User: The target is a bacterial HNH nuclease domain-containing protein: MAFSEETIQQVWEKATPVAGNDPAVWRQDQCKAWIGRRFYGNRNSEYGWEIDHIVPVSKGGTDNLSNLRPLQWDNNASRQNDRLVCKITASGTHNTEK
The starting antibody Fv, numbered sequentially along each chain, is: VH: QVQLQESGPGLVKPSETLSLTCTVSGGSVTGYRSTWGWIRQPPGKGLEWIGSINYRRYPNYNPSLKSRVTISVDTSKNQFSLKMNSMTAADTAVYYCAREEHGESETLPSYDVYVFAYWGQGTLVTVSS VL: QSALTQPPSVSGAPGQRVAISCTGSSATIGTENDVHWYQQLPRTAPKLLIYGNNQRPSGVPDRFSGSQSGTSASLVITGLQPEDEADYFCQSYDTSQRAYVFGTGTKVTVL

Here is the predicted structure of the unmutated complex.
């Protein structure tokens, strides 16, 4: 699904800033995995991230910002039965599998 | 040290499918954060990225080629491969396999840098009747 | 537009300085798109020369340097040597196409 650049930026700003790191460039998702702003939609990067619907569209979820969250792409791909299963988390300057 | 070697036919007839394999040594094709790519170069011309596949076997393709390209991994042989359907004379090129590598950083990896640091020697594929 | 444009050729005498431009767009070269450079000696595979706009891998002489400004990047070779005669390609990530893109290539000739 294609989101506007404005929406992508607003969802990025929901990710957790980490002290000592530029919050315009680097943040963490809900699973504490590193994500990089410039890697939106890039599954070739370990820091690639996507917009996830907290309530899936198939269950009436909307594109309202309140229903959107940023997730590292493998965390997004690991969702099971509408439940987030955090597979990827930060380890030092990289991500690792939990 | 990672080494890559392309293998496959040097000659393909028009409309047929190209099938190339890259054998990886000195590293695992499923190593965490590894990404494996295919790049081609028509004789006397520039380089074109065809596509890549990451360690989770998620592929990413050049939009201009996506409809006829499949990249896959064979973990048992430590290989990754390229299939390209509907070959034409315009597809005549040297085909390289490559591995993406990331640089280290003092803070966060401020250089999650997408570089093709390791290349195979290349294999010429000619599309001719 | 989405391509990275380089001059087809540049030349210099041994010891001279040559510069190779790589011209892109806001989608290919900017604050979110690092530029990398590869050297391709005759009949060989490309070899990484510069990454992250201006970083040299181990083993690359310091006479090679890179820079980026605006929507353009530059590779500079000082103290030009005969062995520098090769093709040079820039590379970045095109955010509009979500694809890696290479420059058109520049042949460096040592006179």
């Amino acid at each position: 699904m294609a989101f506007s650049e404005e929406t992508i930026q607003q969802v990025w700003e929901k990710a957790t800033p980490v002290a000592g790191n530029d919050p315009a460039v680097w943040r963490q998702d809900q699973c504490k995995a590193w994500i990089g702003r410039r890697f939106y939609g890039n599954r070739n990067s370990e820091y690639g991230w996507e917009i996830d619907h907290i309530v899936p569209v198939s269950k009436g979820g909307t594109d309202n910002l309140s229903n959107l969250r940023p997730l590292q792409w493998d965390n997004n791909a690991s969702r099971q039965n509408d439940r987030l299963v955090c597979k990827i988390t930060a380890s030092g300057t990289h991500n690792t599998e939990k | 040290q990672v080494q890559l070697q392309e293998s496959g036919p040097g000659l393909v007839k028009p409309s047929e499918t190209l099938s190339l394999t890259c054998t990886v040594s000195g590293g695992s094709v499923t190593g965490y954060r590894s990404t494996w790519g295919w790049i081609r170069q028509p004789p006397g011309k520039g380089l074109e990225w065809i596509g890549s596949i990451n360690y989770r076997r998620y592929p990413n393709y050049n939009p201009s080629l996506k409809s006829r390209v499949t990249i896959s991994v064979d973990t048992s042989k430590n290989q990754f491969s390229l299939k390209m359907n509907s070959m034409t004379a315009a597809d005549t090129a040297v085909y390289y396999c490559a591995r993406e590598e990331h640089g280290e950083s003092e803070t966060l990896p401020s250089y999650d840098v997408y570089v093709f640091a390791y290349w195979g020697q290349g294999t010429l594929v000619t599309v001719s009747s | 537009q989405s391509a990275l444009t380089q001059p087809p050729s540049v030349s210099g005498a041994p010891g001279q300085r040559v510069a190779i431009s790589c011209t892109g767009s806001s989608a290919t070269i900017g604050t979110e798109n690092d530029v990398h450079w590869y050297q391709q000696l005759p009949r060989t595979a490309p070899k990484l020369l510069i990454y992250g706009n201006n970083q040299r891998p181990s083993g690359v002489p310091d006479r090679f340097s890179g820079s980026q400004s605006g929507t353009s990047a530059s590779l500079v070779i000082t103290g030009l040597q005969p062995e520098d005669e090769a093709d040079y390609f820039c590379q970045s990530y095109d955010t509009s196409q979500r694809a890696y893109v290479f420059g058109t290539g520049t042949k460096v000739t040592v006179l």

Expert: Every structure and binding effect here is a prediction from computer models, not a measurement.

User: What does VH Asp112Ala do in CDR-H3?

Expert: The starting design has no reliable placement on the target, so Asp112 has no known partners. Removing its charge gives a predicted loss, which the still unplaced variant cannot explain. The start remains the template, the design that each new variant builds on and is compared with.

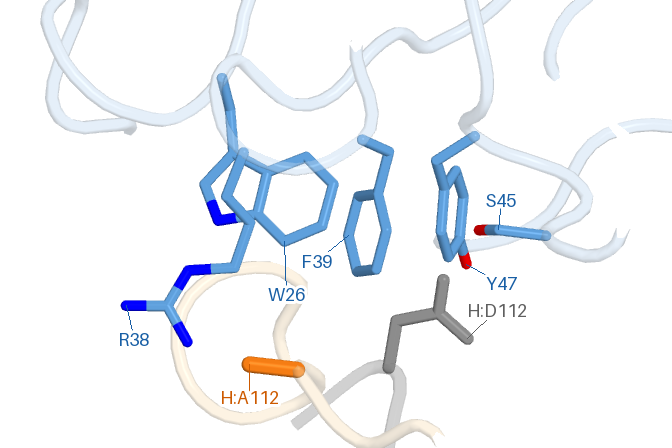
VH Asp112Ala near target Trp26, Phe39 and Tyr47, with the old side chain gray, the new one orange and target residues blue. Throughout, dashed lines are the polar contacts of just the one model drawn; the text goes by what most predictions agree on, which may be fewer bonds.

User: And VH Arg56Tyr, in CDR-H2?

Expert: Arg56 likewise has no defined contacts. Trading its positive charge for an aromatic ring is predicted to weaken binding. Neither design docks convincingly, so the cause is unclear, and arginine stays.

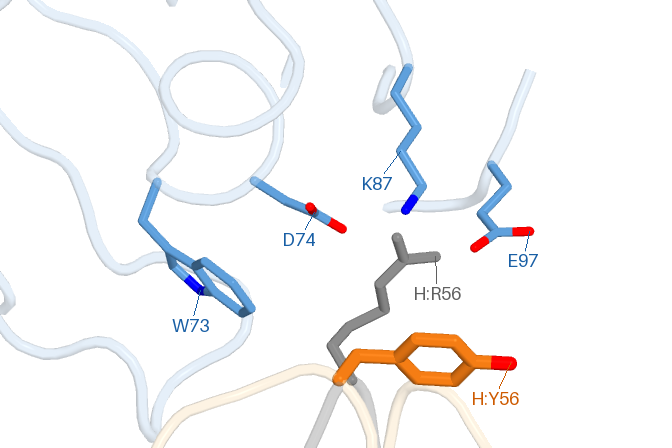
VH Arg56Tyr with target Trp73, Asp74, Lys87 and Glu97.

User: How about VH Tyr32Phe/Glu104Thr?

Expert: Neither Tyr32 in CDR-H1 nor Glu104 in CDR-H3 has an established partner. The modelled interface improves, and this variant becomes the template. A definite pose emerges, with VH Phe32 lying against target Ile88, Asn95, Thr96 and Glu97, while VH Thr104 grazes target His94. Losing the hydroxyl may help the ring settle on that strand surface, though either mutation could be responsible.

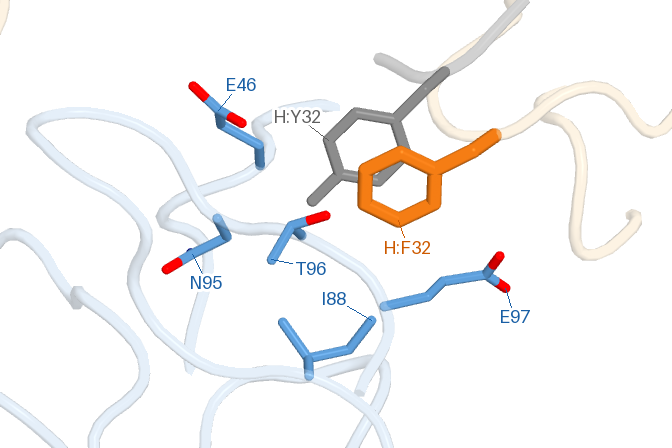
VH Tyr32Phe with target Ile88, Asn95, Thr96 and Glu97.

User: What about VH Tyr114Asn with VL Thr31Ser/Arg98Lys?

Expert: VH Tyr114 rests on target Asn44 and hydrogen-bonds to the backbone there and at Ser45; neither VL residue makes lasting contact. Predicted binding is essentially unchanged, so the template stays. VH Asn114 only brushes Asn44. Target Arg38 gains hydrogen bonds from the VL Ser31 backbone and VL Asn33, but loses VH Ser110 and VL Glu32, so the changes may cancel.

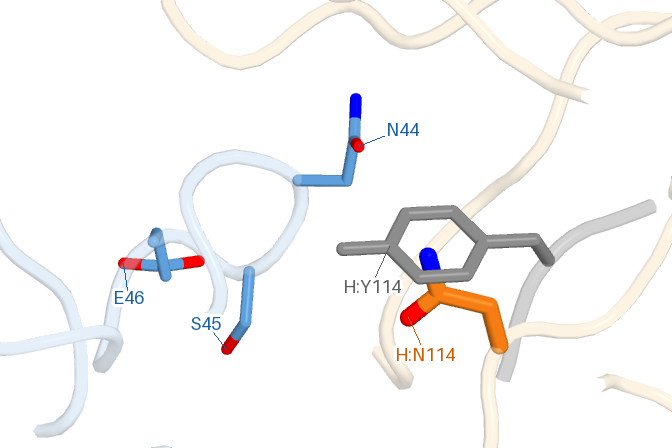
VH Tyr114Asn with target Asn44, Ser45 and Glu46.

User: What happens with VH Arg33His/Arg56Pro/Tyr58Ile/Tyr111Leu?

Expert: VH Arg33 forms a salt bridge with target Glu46 and a hydrogen bond with His94. VH Arg56 pairs with target Asp74 and lies on Trp73, though near the like-charged Lys87. VH Tyr58 contacts target Arg43 and Trp73, and VH Tyr111 skims Arg38 and Phe39. The predicted loss is large, and the variant is dropped. The pose becomes uncertain, plausibly because both salt bridges go, but no single mutation can be blamed.

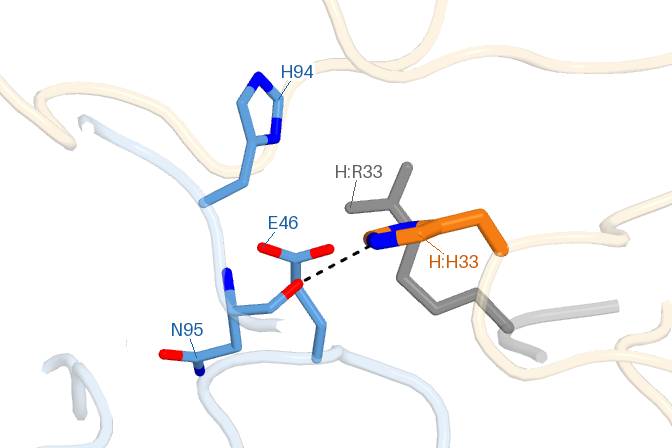
VH Arg33His with target Glu46, His94 and Asn95.

User: And VH Asn54Ile/Thr107His/Tyr111Gln?

Expert: VH Asn54 hydrogen-bonds to the backbone of target Arg43, whereas VH Thr107 and Tyr111 make only glancing contacts. The modelled interface deteriorates sharply, leaving the template in place. No dependable pose remains. Isoleucine cannot make the asparagine's hydrogen bond, which makes it a suspect, although the other mutations may contribute.

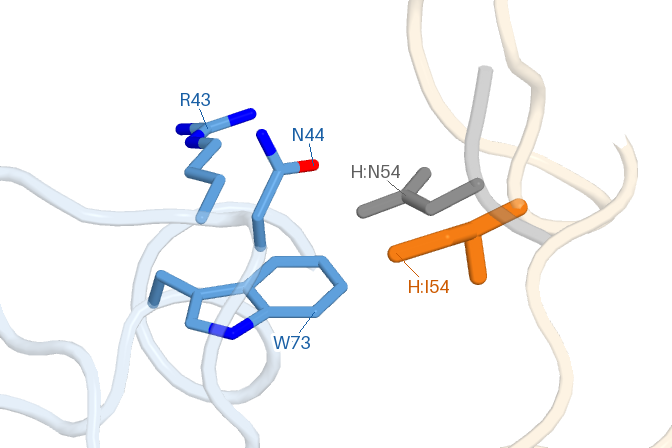
VH Asn54Ile with target Arg43, Asn44 and Trp73.

User: What does VH Ser105Asp do?

Expert: Ser105 uses its backbone to hydrogen-bond to target Thr93. Aspartate is predicted to weaken binding and is not kept. The docking turns uncertain. Since the bond needs no particular side chain, the added charge may instead disturb the shape of CDR-H3.

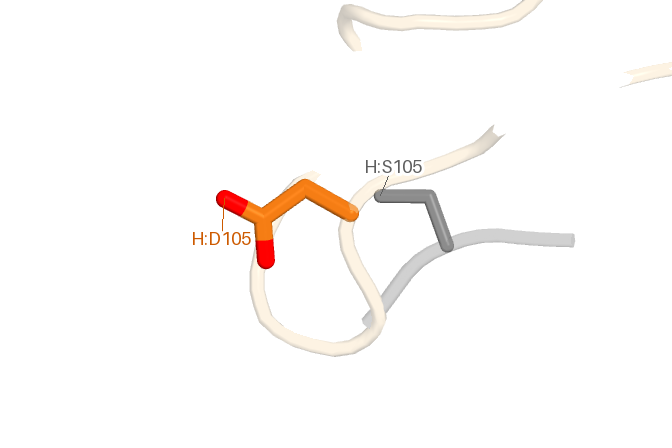
VH Ser105Asp, with no target residue close enough to draw.

User: How does VH Leu108Ile/Tyr111Trp fare?

Expert: VH Leu108 nestles among target Trp26, Trp34, Tyr47 and Thr93, while VH Tyr111 lightly meets Arg38 and Phe39. The pair brings a predicted loss, so both are discarded. The variant has no settled position. Isoleucine's branching near the backbone may fit the aromatic patch poorly, or tryptophan may be too bulky.

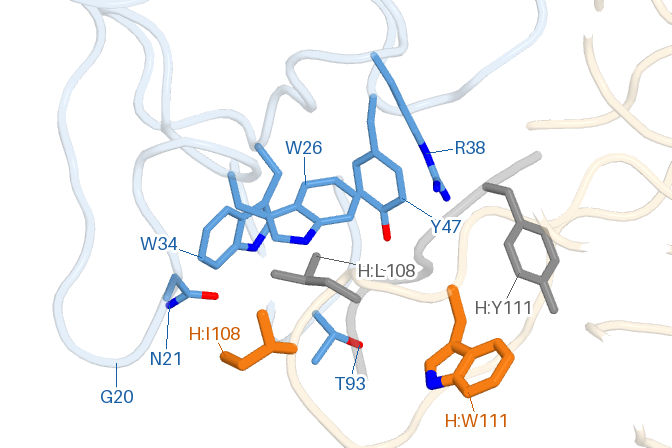
VH Leu108Ile/Tyr111Trp with target Trp26, Trp34, Arg38 and Tyr47.

User: What about VH Phe32Val?

Expert: Phe32 covers target Ile88 and the stretch from Asn95 to Glu97. Valine is predicted to weaken binding greatly, so phenylalanine stays. The model no longer places the antibody reliably, probably because a short, branched side chain cannot cover what the flat ring does.

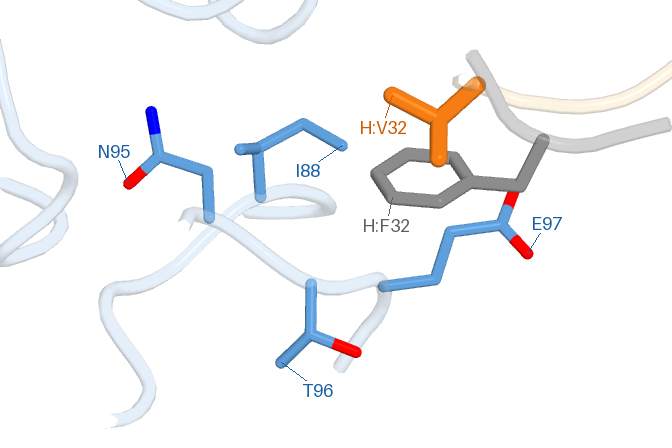
VH Phe32Val laid onto the template's pose, with target Ile88, Asn95, Thr96 and Glu97.

User: And VH Thr35Val/Asn60Ser/Pro109Leu?

Expert: VH Thr35 grazes target Asn44, VH Asn60 rests against it, and VH Pro109 sits on target Trp26 and Tyr47. This set yields a predicted gain and becomes the template. VH Val35 now presses against Asn44 and VH Ser60 hydrogen-bonds to it. VH Leu109 only skims Trp26, and VH Tyr58 loses its hydrogen bond to target Arg43. A closer fit around Asn44 is the likeliest benefit.

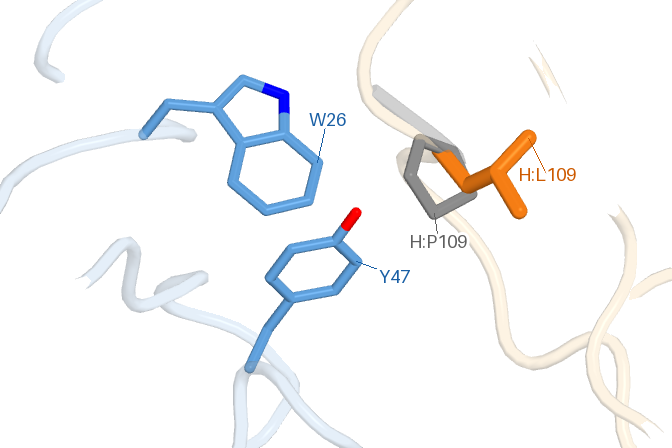
VH Pro109Leu with target Trp26 and Tyr47.

User: What happens with VH Phe32Ile?

Expert: The ring still lies across target Ile88, Asn95, Thr96 and Glu97. Replacing it causes a large predicted loss, and the template is retained. As with valine, no trustworthy pose survives, suggesting that this site needs phenylalanine's shape as well as its hydrophobicity.

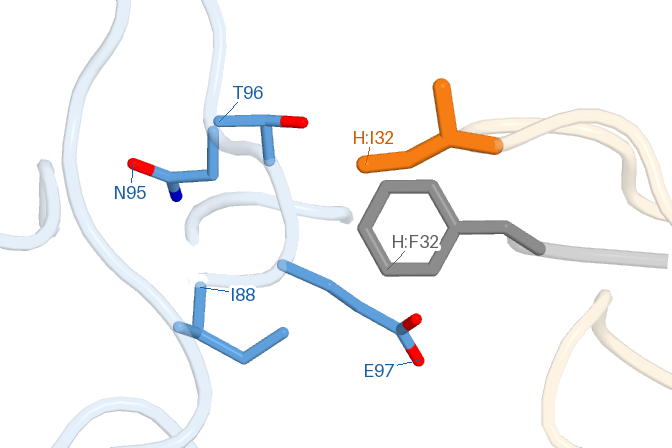
VH Phe32Ile with target Ile88, Asn95, Thr96 and Glu97.

User: How about VH His102Glu with VL Tyr100Phe?

Expert: VH His102 hydrogen-bonds to the backbone of target Asn44, and VL Tyr100 has no consistent partner. The modelled interface deteriorates, so neither mutation is adopted. VH Glu102 lies against target Ser45 and Tyr47 and hydrogen-bonds to Ser45 and the Glu46 backbone, but approaches Glu46's negative charge. VL Phe100 brushes target Asn44. Repulsion or the missing hydroxyl could be the cost; the contacts do not decide it.

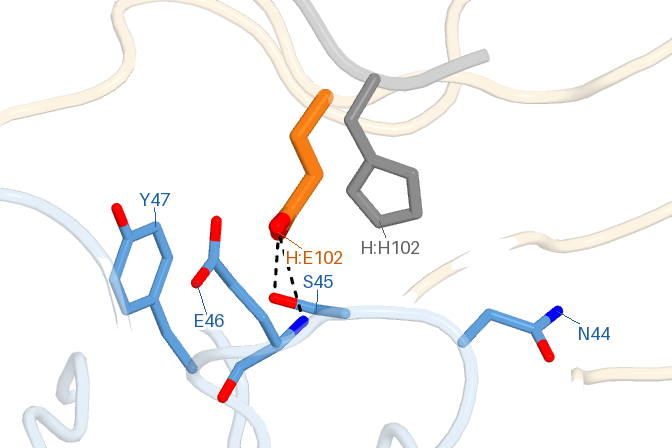
VH His102Glu with target Asn44, Ser45, Glu46 and Tyr47.

User: What does VH Tyr55Ile do?

Expert: Tyr55 leans on target Trp73 and hydrogen-bonds to Asp74, both in a helix. Predicted binding weakens severely, and tyrosine is kept. The variant cannot be placed with confidence, probably because isoleucine offers neither a ring for the tryptophan nor a hydroxyl for the aspartate.

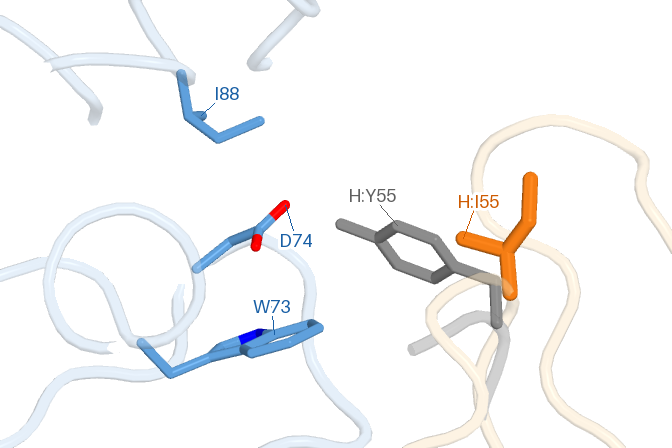
VH Tyr55Ile with target Trp73, Asp74 and Ile88.

User: And VH Leu109Pro with VL Thr31Val?

Expert: VH Leu109 just reaches target Trp26, as VL Thr31 does target Arg38. The modelled interface holds about level, so the template stands. The restored proline sits on Trp26, VL Val31 remains peripheral, and VH Val113 picks up target Ser45. This suggests that Leu109 was not the main source of the earlier gain.

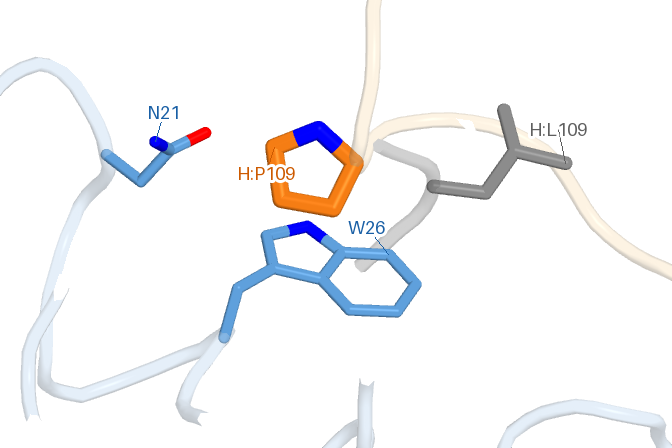
VH Leu109Pro with target Asn21 and Trp26, the template laid onto the variant's pose.

User: What about VH His102Glu/Asp112Ala/Tyr114Ile with VL Arg98Asn?

Expert: VH His102 bonds to the target Asn44 backbone, and VH Asp112 grazes Phe39. VH Tyr114 lies on target Asn44 and Ser45, hydrogen-bonding to the latter, and VL Arg98 rests on target Gly41. Together the mutations are predicted to strengthen binding, and all enter the template.

VH Ala112 tucks against target Trp26, Phe39 and Tyr47, its backbone hydrogen-bonding to Arg38. VH Glu102 makes the same contacts as in its earlier variant, VH Ile114 keeps Ser45, VH Leu109 gains Tyr47, and VL Asn98 brushes target Tyr40. A small, uncharged residue may let CDR-H3 settle onto the aromatic patch. Yet Asp112Ala and His102Glu each appeared in a predicted loss before, so their value seems to depend on their surroundings.

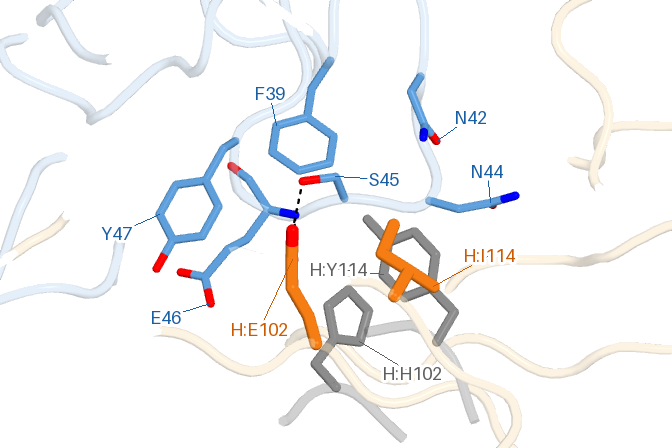
VH Tyr114Ile and His102Glu with target Asn44, Ser45, Glu46 and Tyr47.

User: How does VH Gly103Leu fare?

Expert: Gly103 has no lasting contact with the target. The mutation gives a predicted gain and is carried forward. Leucine makes no steady contact either, but neighbouring VH Thr104 now lies against target Tyr47 and hydrogen-bonds to it. The effect is probably indirect, with the loss of a flexible glycine steadying the loop.

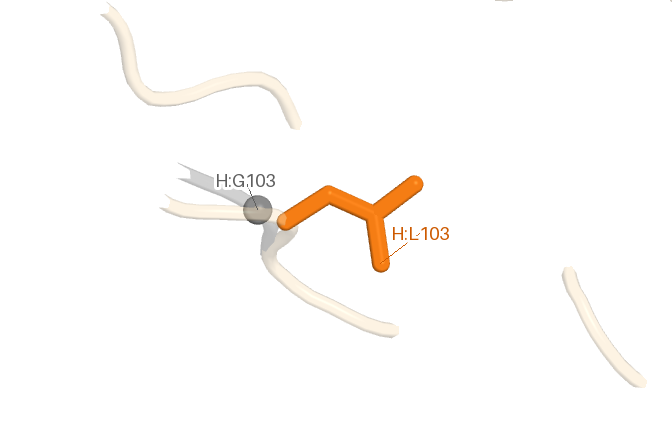
VH Gly103Leu, with no target residue near enough to show.

User: Which design is best overall?

Expert: This last variant, whose modelled interface is well defined and far better than the start's: VH: QVQLQESGPGLVKPSETLSLTCTVSGGSVTGFRSVWGWIRQPPGKGLEWIGSINYRRYPSYNPSLKSRVTISVDTSKNQFSLKMNSMTAADTAVYYCAREEELTSETLLSYAVIVFAYWGQGTLVTVSS VL: QSALTQPPSVSGAPGQRVAISCTGSSATIGTENDVHWYQQLPRTAPKLLIYGNNQRPSGVPDRFSGSQSGTSASLVITGLQPEDEADYFCQSYDTSQNAYVFGTGTKVTVL

It carries VH Tyr32Phe/Thr35Val/Asn60Ser/His102Glu/Gly103Leu/Glu104Thr/Pro109Leu/Asp112Ala/Tyr114Ile and VL Arg98Asn.

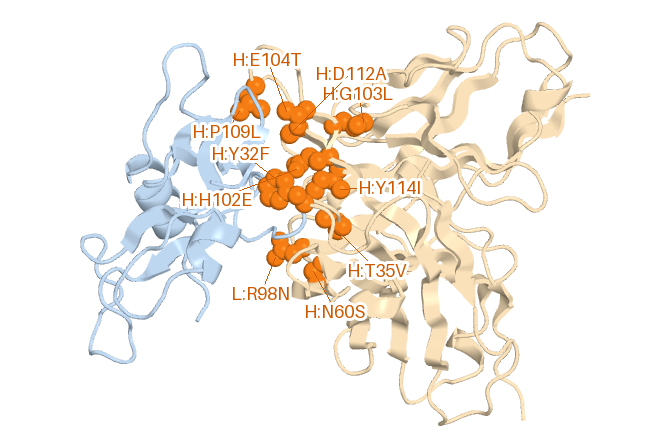
The final complex, with the target pale blue, the binder pale orange and the mutated side chains as orange spheres.

User: What does this target want from a binder?

Expert: The predictions favor an interface carried mostly by VH. Single mutations argue most strongly for Phe32 on the target's strand surface around Ile88, and for Tyr55 against target Trp73 and Asp74. VH Arg33 supplies positive charge for target Glu46, and VH Arg56 for Asp74 and Glu97. VH Asn54 and Tyr58 engage target Arg43 and Trp73, while compact VH Val35 and Ser60 fit around target Asn44. On VL, Asp34 pairs with target Arg38.

In CDR-H3, the models favor nonpolar side chains on the target's aromatic patch of Trp26, Trp34, Phe39 and Tyr47. VH Ala112 sits there, as does Leu109, which ends up with the partners Leu108 had earlier. VH Glu102 and Thr104 hydrogen-bond to target Ser45 and Tyr47 respectively, with leucine preferred to glycine between them, and the backbones of VH Ser105 and Glu106 hold target Thr93.

The predictions argue against branched aliphatic replacements for the rings at VH 32 and 55, against aspartate at VH 105 and, less certainly, against giving up VH Arg33, Asn54 or Arg56.